Substitutions in a minibinder against a DUF4304 protein

The target is a DUF4304 domain-containing protein from Eubacteriales.

Target sequence: MDKKIFKKALEEVFRKFGFQYESNAFYHDDGSIITVITLQKSNFSNSFYINFGFLIKEESPDMIYPKEYDSDVFGRFTLELNGECCQSIDLDTVIIDDLLSAVTQFMNINIKPVLEGCLAKYFEINPKAVHTMSLRAKKYFKFNLNSSGNR

Starting binder: RRRFEFPRTTPPGLDAAAEVYEFMETLVPADPTPDDIDYFRKHAARLAKEYDDPARRAAFRAAVREQIEALREYIR

Folding the sequences together gives this model.
Amino acid sequence: MDKKIFKKALEEVFRKFGFQYESNAFYHDDGSIITVITLQKSNFSNSFYINFGFLIKEESPDMIYPKEYDSDVFGRFTLELNGECCQSIDLDTVIIDDLLSAVTQFMNINIKPVLEGCLAKYFEINPKAVHTMSLRAKKYFKFNLNSSGNR
Amino acid sequence: RRRFEFPRTTPPGLDAAAEVYEFMETLVPADPTPDDIDYFRKHAARLAKEYDDPARRAAFRAAVREQIEALREYIR
Repeated sequence: MDKKIFKKALEEVFRKFGFQYESNAFYHDDGSIITVITLQKSNFSNSFYINFGFLIKEESPDMIYPKEYDSDVFGRFTLELNGECCQSIDLDTVIIDDLLSAVTQFMNINIKPVLEGCLAKYFEINPKAVHTMSLRAKKYFKFNLNSSGNR
Repeated sequence: RRRFEFPRTTPPGLDAAAEVYEFMETLVPADPTPDDIDYFRKHAARLAKEYDDPARRAAFRAAVREQIEALREYIR
């Protein structure tokens, strides 16, 4: 798969979920949480990773365009391709329709709940994510996120 | 499928090492690559900066280094 075709196809998926492209990343802001998605090229193969992060705006009010490593919660897309779970997308072998289906599935399950204001749902689905939170996020979660299935 | 397992050599009283173990175990894929080393190092470096206590921060960094070295050995 050509790199330009790969990036354009993913851009169309993320735009369907309300993301805007800025500064080499995709952003969504639900009013309380900024969600960032970045495409990381492998240094070792013709592959990409899809990274994401959630930034709690109340804890970082001046950060408009965070990257995933600036975020309070972060991770990588894990895609079901050819019956296997993988984080590396090999452009030499991946089929575009399978890629788009797997990315859309990850978006619907893991990302969309956060875009709709329910960060708590993300942690229900991914309970181990508590171990990768920033210290700021752990503090925020204890006092603000635990009180509500509203978010 | 064989998975990489981080060494569980946390000395008594080193709470930061326990935090590194959970952090690294959460992020390590079943079949790690060299790209994963850079990914984990960057995020661990970010987390280390949030420790206000210099001794705890140093212990956390040392534990991360140990786990990264174990990961390198597994990949090679």

All structures and outcomes here are model-based predictions, and none has been tested experimentally.

Problem: With p.Pro29Glu, would the binder be predicted to hold the target more firmly?

Solution: No, less firmly. Pro29 sits in a binder loop and only grazes target Gln87, yet the variant has no reliable pose. So faint a contact explains little; proline's rigidity may help shape the loop. The starting design remains the parent.

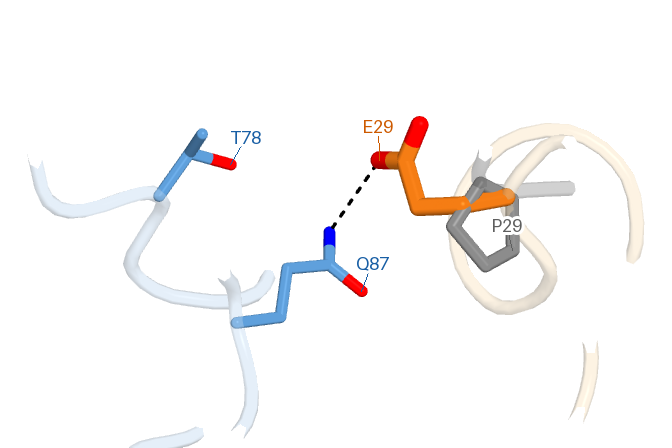
Substitution p.Pro29Glu near target Thr78 and Gln87, with the old side chain gray, the new one orange and target residues blue. Here and below, any dashes link polar atoms that lie close in one sampled model; the description keeps to bonds found in a majority of the models.

Problem: Could p.Arg56Glu give the binder a tighter hold?

Solution: Yes, a tighter hold is predicted. Neither side chain makes lasting contact with the target from this spot in the binder's third helix, so the interface does not explain the gain. This variant becomes the parent.

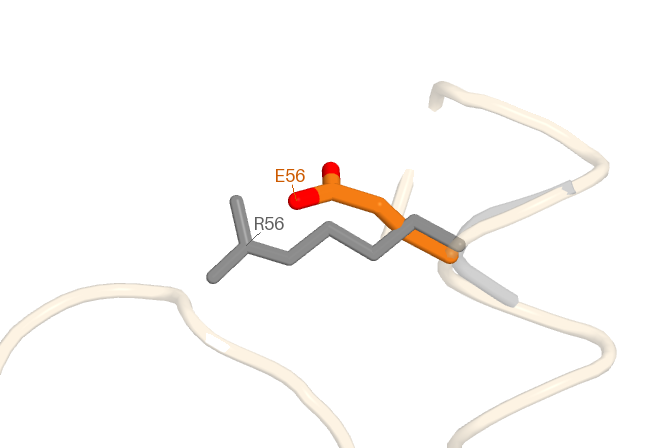
Substitution p.Arg56Glu, with no target residue close enough to draw.

Problem: State whether p.Tyr39Lys is predicted to be favourable or unfavourable for binding.

Solution: Strongly unfavourable. From the binder's second helix, Tyr39 lies against target Asn51, Phe74 and Arg76 and hydrogen-bonds to the Gly75 backbone. With lysine, no convincing pose emerges. Losing a broad ring and placing a positive charge near Arg76 could both hurt.

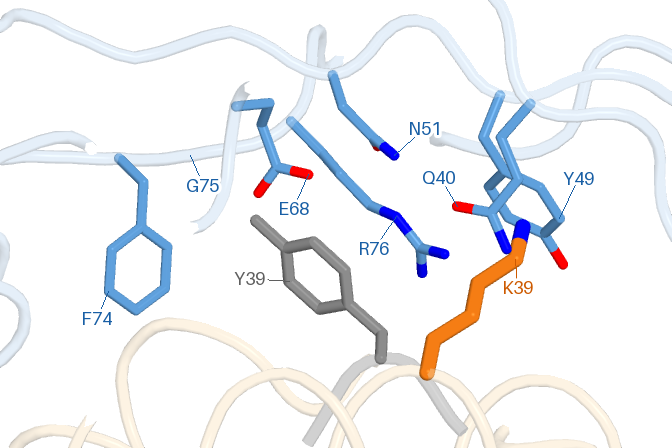
Substitution p.Tyr39Lys overlaid on the parent's pose, near target Asn51, Phe74, Gly75 and Arg76.

Problem: Would p.Asp35Tyr together with p.Leu47Asn make the predicted hold firmer?

Solution: No, far less firm. Both sit in the second helix, where Asp35 hydrogen-bonds to target Ser42 and Tyr49 and touches Phe44, while Leu47 rests on target Ser134 and Leu135. The variant cannot be placed with confidence. Tyrosine may crowd a small polar site and asparagine offers less greasy surface, but their effects cannot be separated.

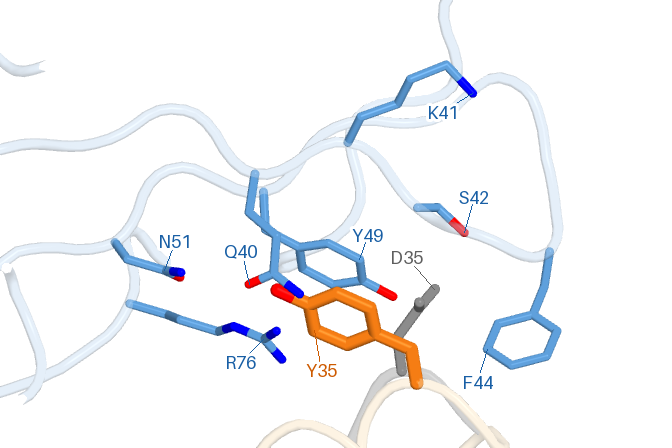
Substitution p.Asp35Tyr overlaid on the parent's pose, near target Ser42, Phe44 and Tyr49.

Problem: Could p.Phe4His with p.Tyr39Met tighten the binder's hold?

Solution: No, the modelled hold is looser. Loop position 4 has no steady target contact either way. Met39 still touches target Phe74 and Arg76 but gives up Asn51 and the Gly75 hydrogen bond. The binder shifts, bringing Phe23, Thr26 and Leu27 against target Thr132 and breaking His43's hydrogen bond to target Glu68. A ring may suit position 39 better, though p.Phe4His could also contribute.

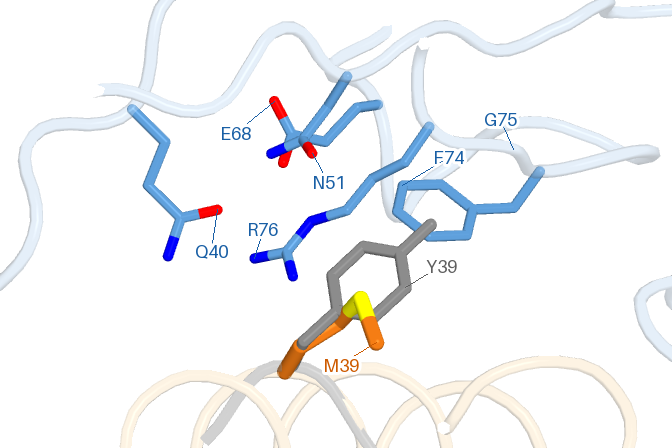
Substitution p.Tyr39Met near target Asn51, Phe74, Gly75 and Arg76.

Problem: State whether p.Leu14Asn is expected to be favourable or unfavourable for binding.

Solution: Neither; it looks neutral. This loop position keeps no regular contact with the target before or after. Elsewhere, binder Arg46 stops packing against target Asp70, at no apparent cost. The parent is unchanged.

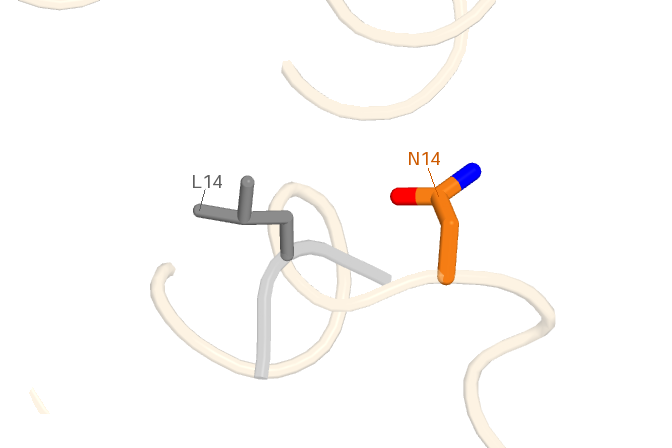
Substitution p.Leu14Asn, with the parent overlaid on the new pose and no target residue close enough to draw.

Problem: Given p.Glu22Lys, would the binder hold on more firmly?

Solution: No, it is predicted to hold about as firmly as before. Glutamate and lysine both lean on target His131 from the first helix, suggesting that this contact depends little on charge. The parent keeps Glu22.

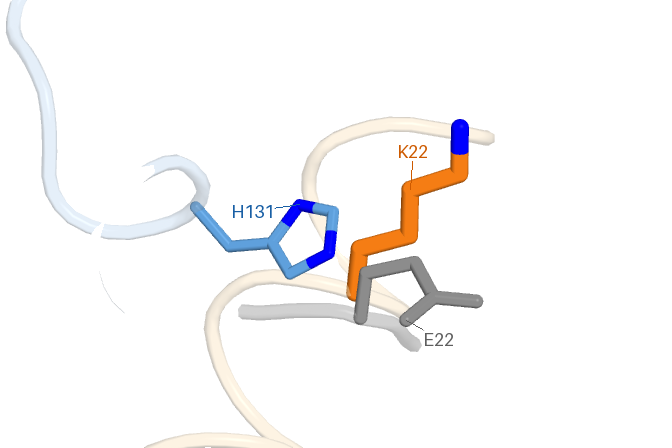
Substitution p.Glu22Lys beside target His131.

Problem: Could p.Tyr39Trp with p.His43Arg give a tighter hold?

Solution: Yes, a much tighter one is predicted. Trp39 retains the packing on target Asn51, Phe74 and Arg76, without the Gly75 hydrogen bond. One helical turn along, Arg43 gives up histidine's contacts with target Glu68, still touches Tyr69 and Phe74, and hydrogen-bonds to the backbones of Tyr69, Ser71 and Thr132. As the pose shifts, binder Leu27 gains target Thr132 and binder Phe23 leaves target Phe74.

Tryptophan offers a larger flat face, and arginine's long, donor-rich side chain suits backbone carbonyls. Either or both may account for the gain, and the pair enters the new parent.

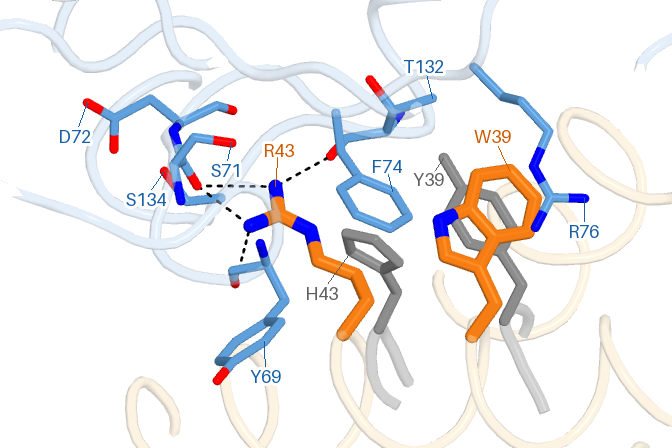
Substitutions p.Tyr39Trp and p.His43Arg among target Tyr69, Ser71, Phe74, Arg76 and Thr132.

Problem: State whether p.Leu27Asn is favourable or unfavourable for predicted binding.

Solution: Very unfavourable. Leu27, in the first helix, packs against target Phe74 and Thr132, whereas asparagine merely brushes His131 and Thr132. Binder Phe23 picks up Phe74 and Thr132, and Trp39 reaches target Gly75, without making up the loss. This patch appears to need a hydrophobic side chain.

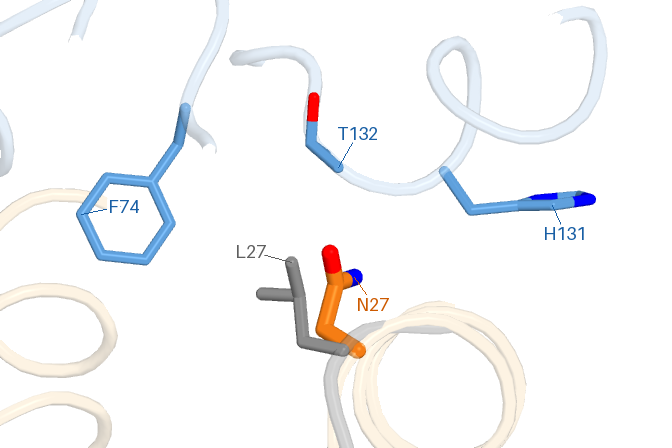
Substitution p.Leu27Asn near target Phe74, His131 and Thr132.

Problem: Would a binder carrying p.Glu50Arg hold the target more firmly?

Solution: No, much less firmly in the prediction. Glu50, in the second helix, packs on target Ser134 and Leu135, hydrogen-bonds to the Leu135 and Arg136 backbones, and forms a salt bridge with Arg136. Arginine keeps none of this, probably because it cannot accept bonds from backbone NH groups and is repelled by Arg136.

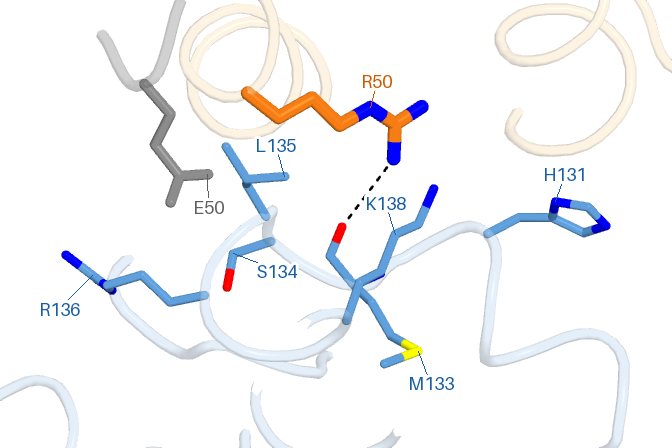
Substitution p.Glu50Arg near target Ser134, Leu135 and Arg136.

Problem: Could p.Asp35Glu tighten the hold?

Solution: No, the computed hold is far looser. Glutamate still hydrogen-bonds to target Ser42 and the Asn43 backbone, and adds a bond to the Phe44 backbone, but loses both the hydrogen bond and the packing with Tyr49. With the charge unchanged, the extra methylene seems to spoil a fit that depends on length.

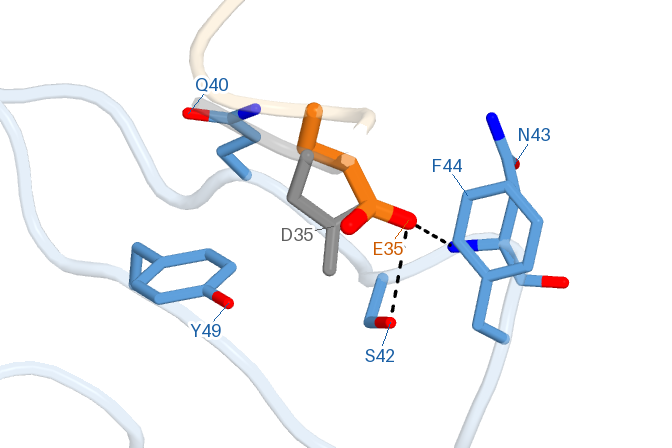
Substitution p.Asp35Glu among target Ser42, Asn43, Phe44 and Tyr49.

Problem: State whether p.Arg8Glu with p.Trp39Tyr is predicted to be favourable or unfavourable for binding.

Solution: Unfavourable. Loop position 8 has no persistent target contact in either form. Tyr39 touches the same target residues as tryptophan and adds hydrogen bonds to the Gly75 and Arg76 backbones, while binder Thr26 gains target Thr132 and Arg43 stops packing on target Tyr69. The larger ring may be worth more than those bonds, but p.Arg8Glu clouds the comparison. The parent retains Arg8 and Trp39.

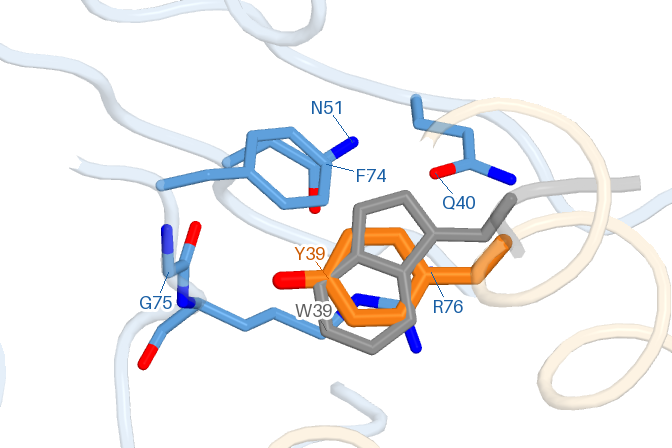
Substitution p.Trp39Tyr near target Asn51, Phe74, Gly75 and Arg76.

Problem: With p.Thr9Val, would the binder hold on more firmly?

Solution: Yes, it is predicted to. Valine swaps threonine's hydroxyl for a methyl group in a binder loop. Neither residue steadily touches the target, so the contacts leave this gain unexplained. Val9 is carried into the new parent.

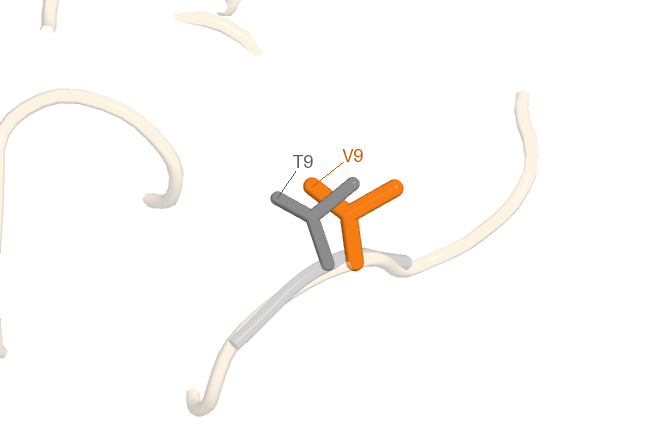
Substitution p.Thr9Val, with no target residue near enough to show.

Problem: Could p.Pro29Arg with p.Leu47Tyr give a tighter hold?

Solution: No, a much looser hold is expected. Arg29 loses proline's faint touch on target Gln87. Tyr47 keeps target Ser134, adds Leu135 and hydrogen-bonds to Lys138, while binder Arg43 trades its packing on target Tyr69 for a bond to the Asp72 backbone. Since replacing Pro29 alone also hurt, loop shape is a plausible cause, though tyrosine's bulk could matter too.

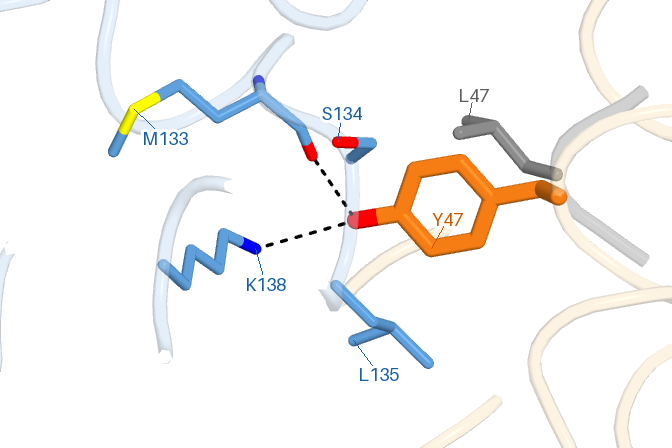
Substitution p.Leu47Tyr near target Ser134, Leu135 and Lys138.

Problem: State whether p.Glu22Gln is favourable or unfavourable for binding.

Solution: Neither; the prediction looks neutral. Glutamine keeps the packing on target His131 and adds a hydrogen bond to it, to no clear benefit. Negative, positive and uncharged side chains fare alike here, and Glu22 stays.

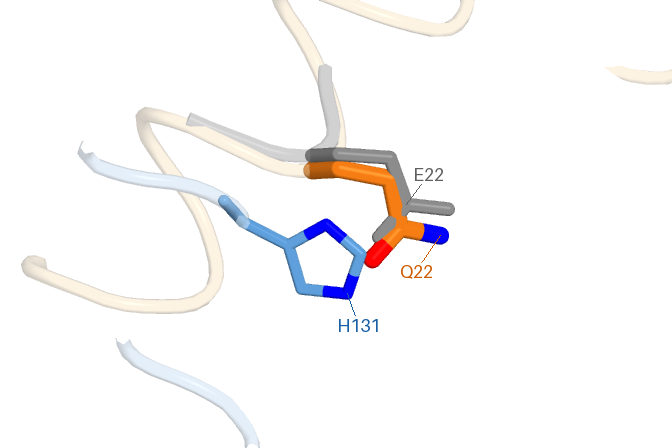
Substitution p.Glu22Gln beside target His131.

Problem: Would p.Thr26Gln with p.Arg43Ile make the modelled hold firmer?

Solution: No, far less firm. In the first helix, Gln26 extends threonine's contact with target Lys128 to His131 and Thr132. Ile43 touches only target Phe74, and its hydrocarbon side chain cannot replace arginine's bonds to the backbone. The binder shifts, Trp39 moves from target Phe74 to Gly75, and Arg46 switches its salt bridge from target Asp70 to Asp72. Losing Arg43's bonds is the likelier cause, although neither substitution is tried alone.

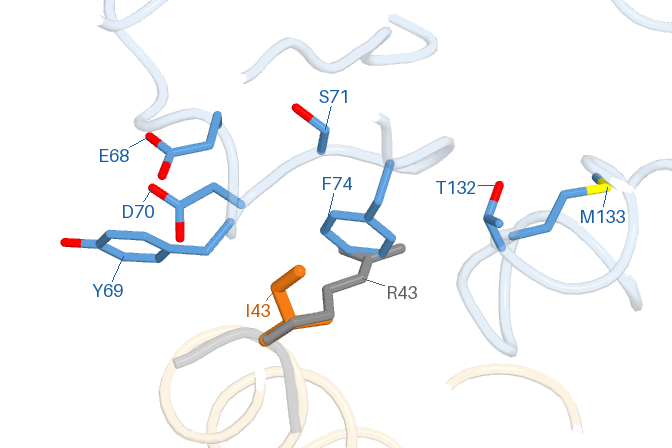
Substitution p.Arg43Ile near target Tyr69, Ser71, Phe74 and Thr132.

Problem: Could p.Thr33Ile with p.Arg46Met tighten the hold?

Solution: No, the predicted hold is much looser. In the loop before the second helix, Ile33 replaces a hydrogen bond to target Tyr49 with simple packing. Within that helix, Met46 still touches target Asp70 but loses the salt bridge and the contact with Tyr69. Binder Trp39 also leaves target Asn51, and Arg43 stops packing on Tyr69, though new contacts form with target Thr132 and Asp72. Each substitution removes a polar interaction, so either could be responsible.

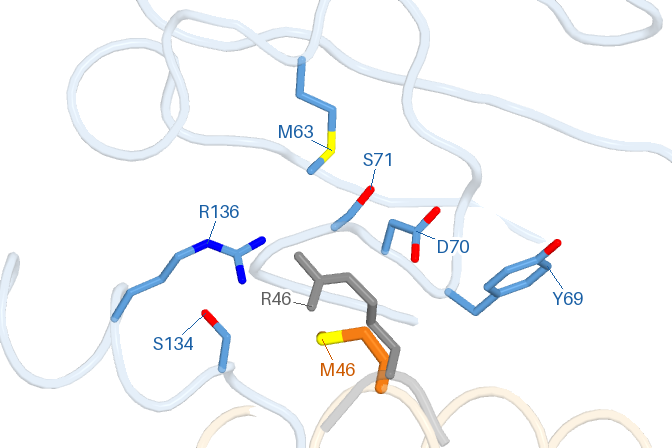
Substitution p.Arg46Met near target Tyr69, Asp70 and Arg136.

The best design carries p.Thr9Val, p.Tyr39Trp, p.His43Arg and p.Arg56Glu. It has a confidently modelled interface and is predicted to bind far better than the start.

Final binder: RRRFEFPRVTPPGLDAAAEVYEFMETLVPADPTPDDIDWFRKRAARLAKEYDDPAERAAFRAAVREQIEALREYIR

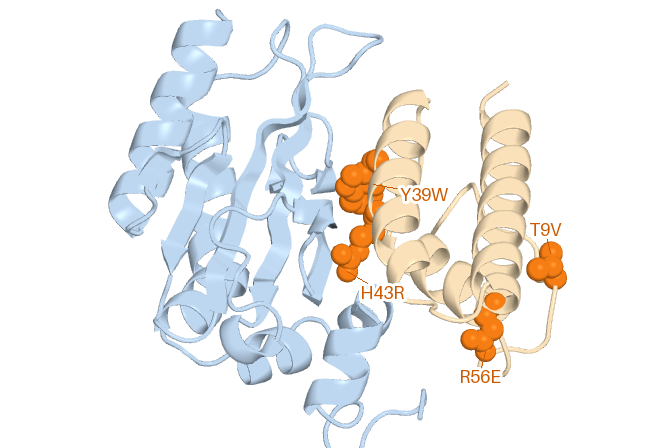
The final complex, with the target pale blue, the binder pale orange and side chains that differ from the start as orange spheres.

For this target, the predictions favour an interface carried mainly by the binder's second helix. The clearest preferences are a short acid, Asp35, at target Ser42 and Tyr49; an aromatic ring at 39 over target Phe74 and Arg76; an acid, Glu50, at the target's Leu135 and Arg136 backbone; and, from the first helix, hydrophobic Leu27 against target Phe74 and Thr132.

Paired substitutions support Trp39 alongside Arg43, which bonds to the target backbone, and suggest keeping polar Thr33 by target Tyr49, positive Arg46 by target Asp70 and Leu47 by target Ser134. Binder positions 14 and 22 tolerate the changes tried, while Val9 and Glu56 help for reasons the contacts do not reveal. The predictions argue against replacing Pro29, lengthening Asp35, making position 27 polar, or putting a positive charge at 39 or 50.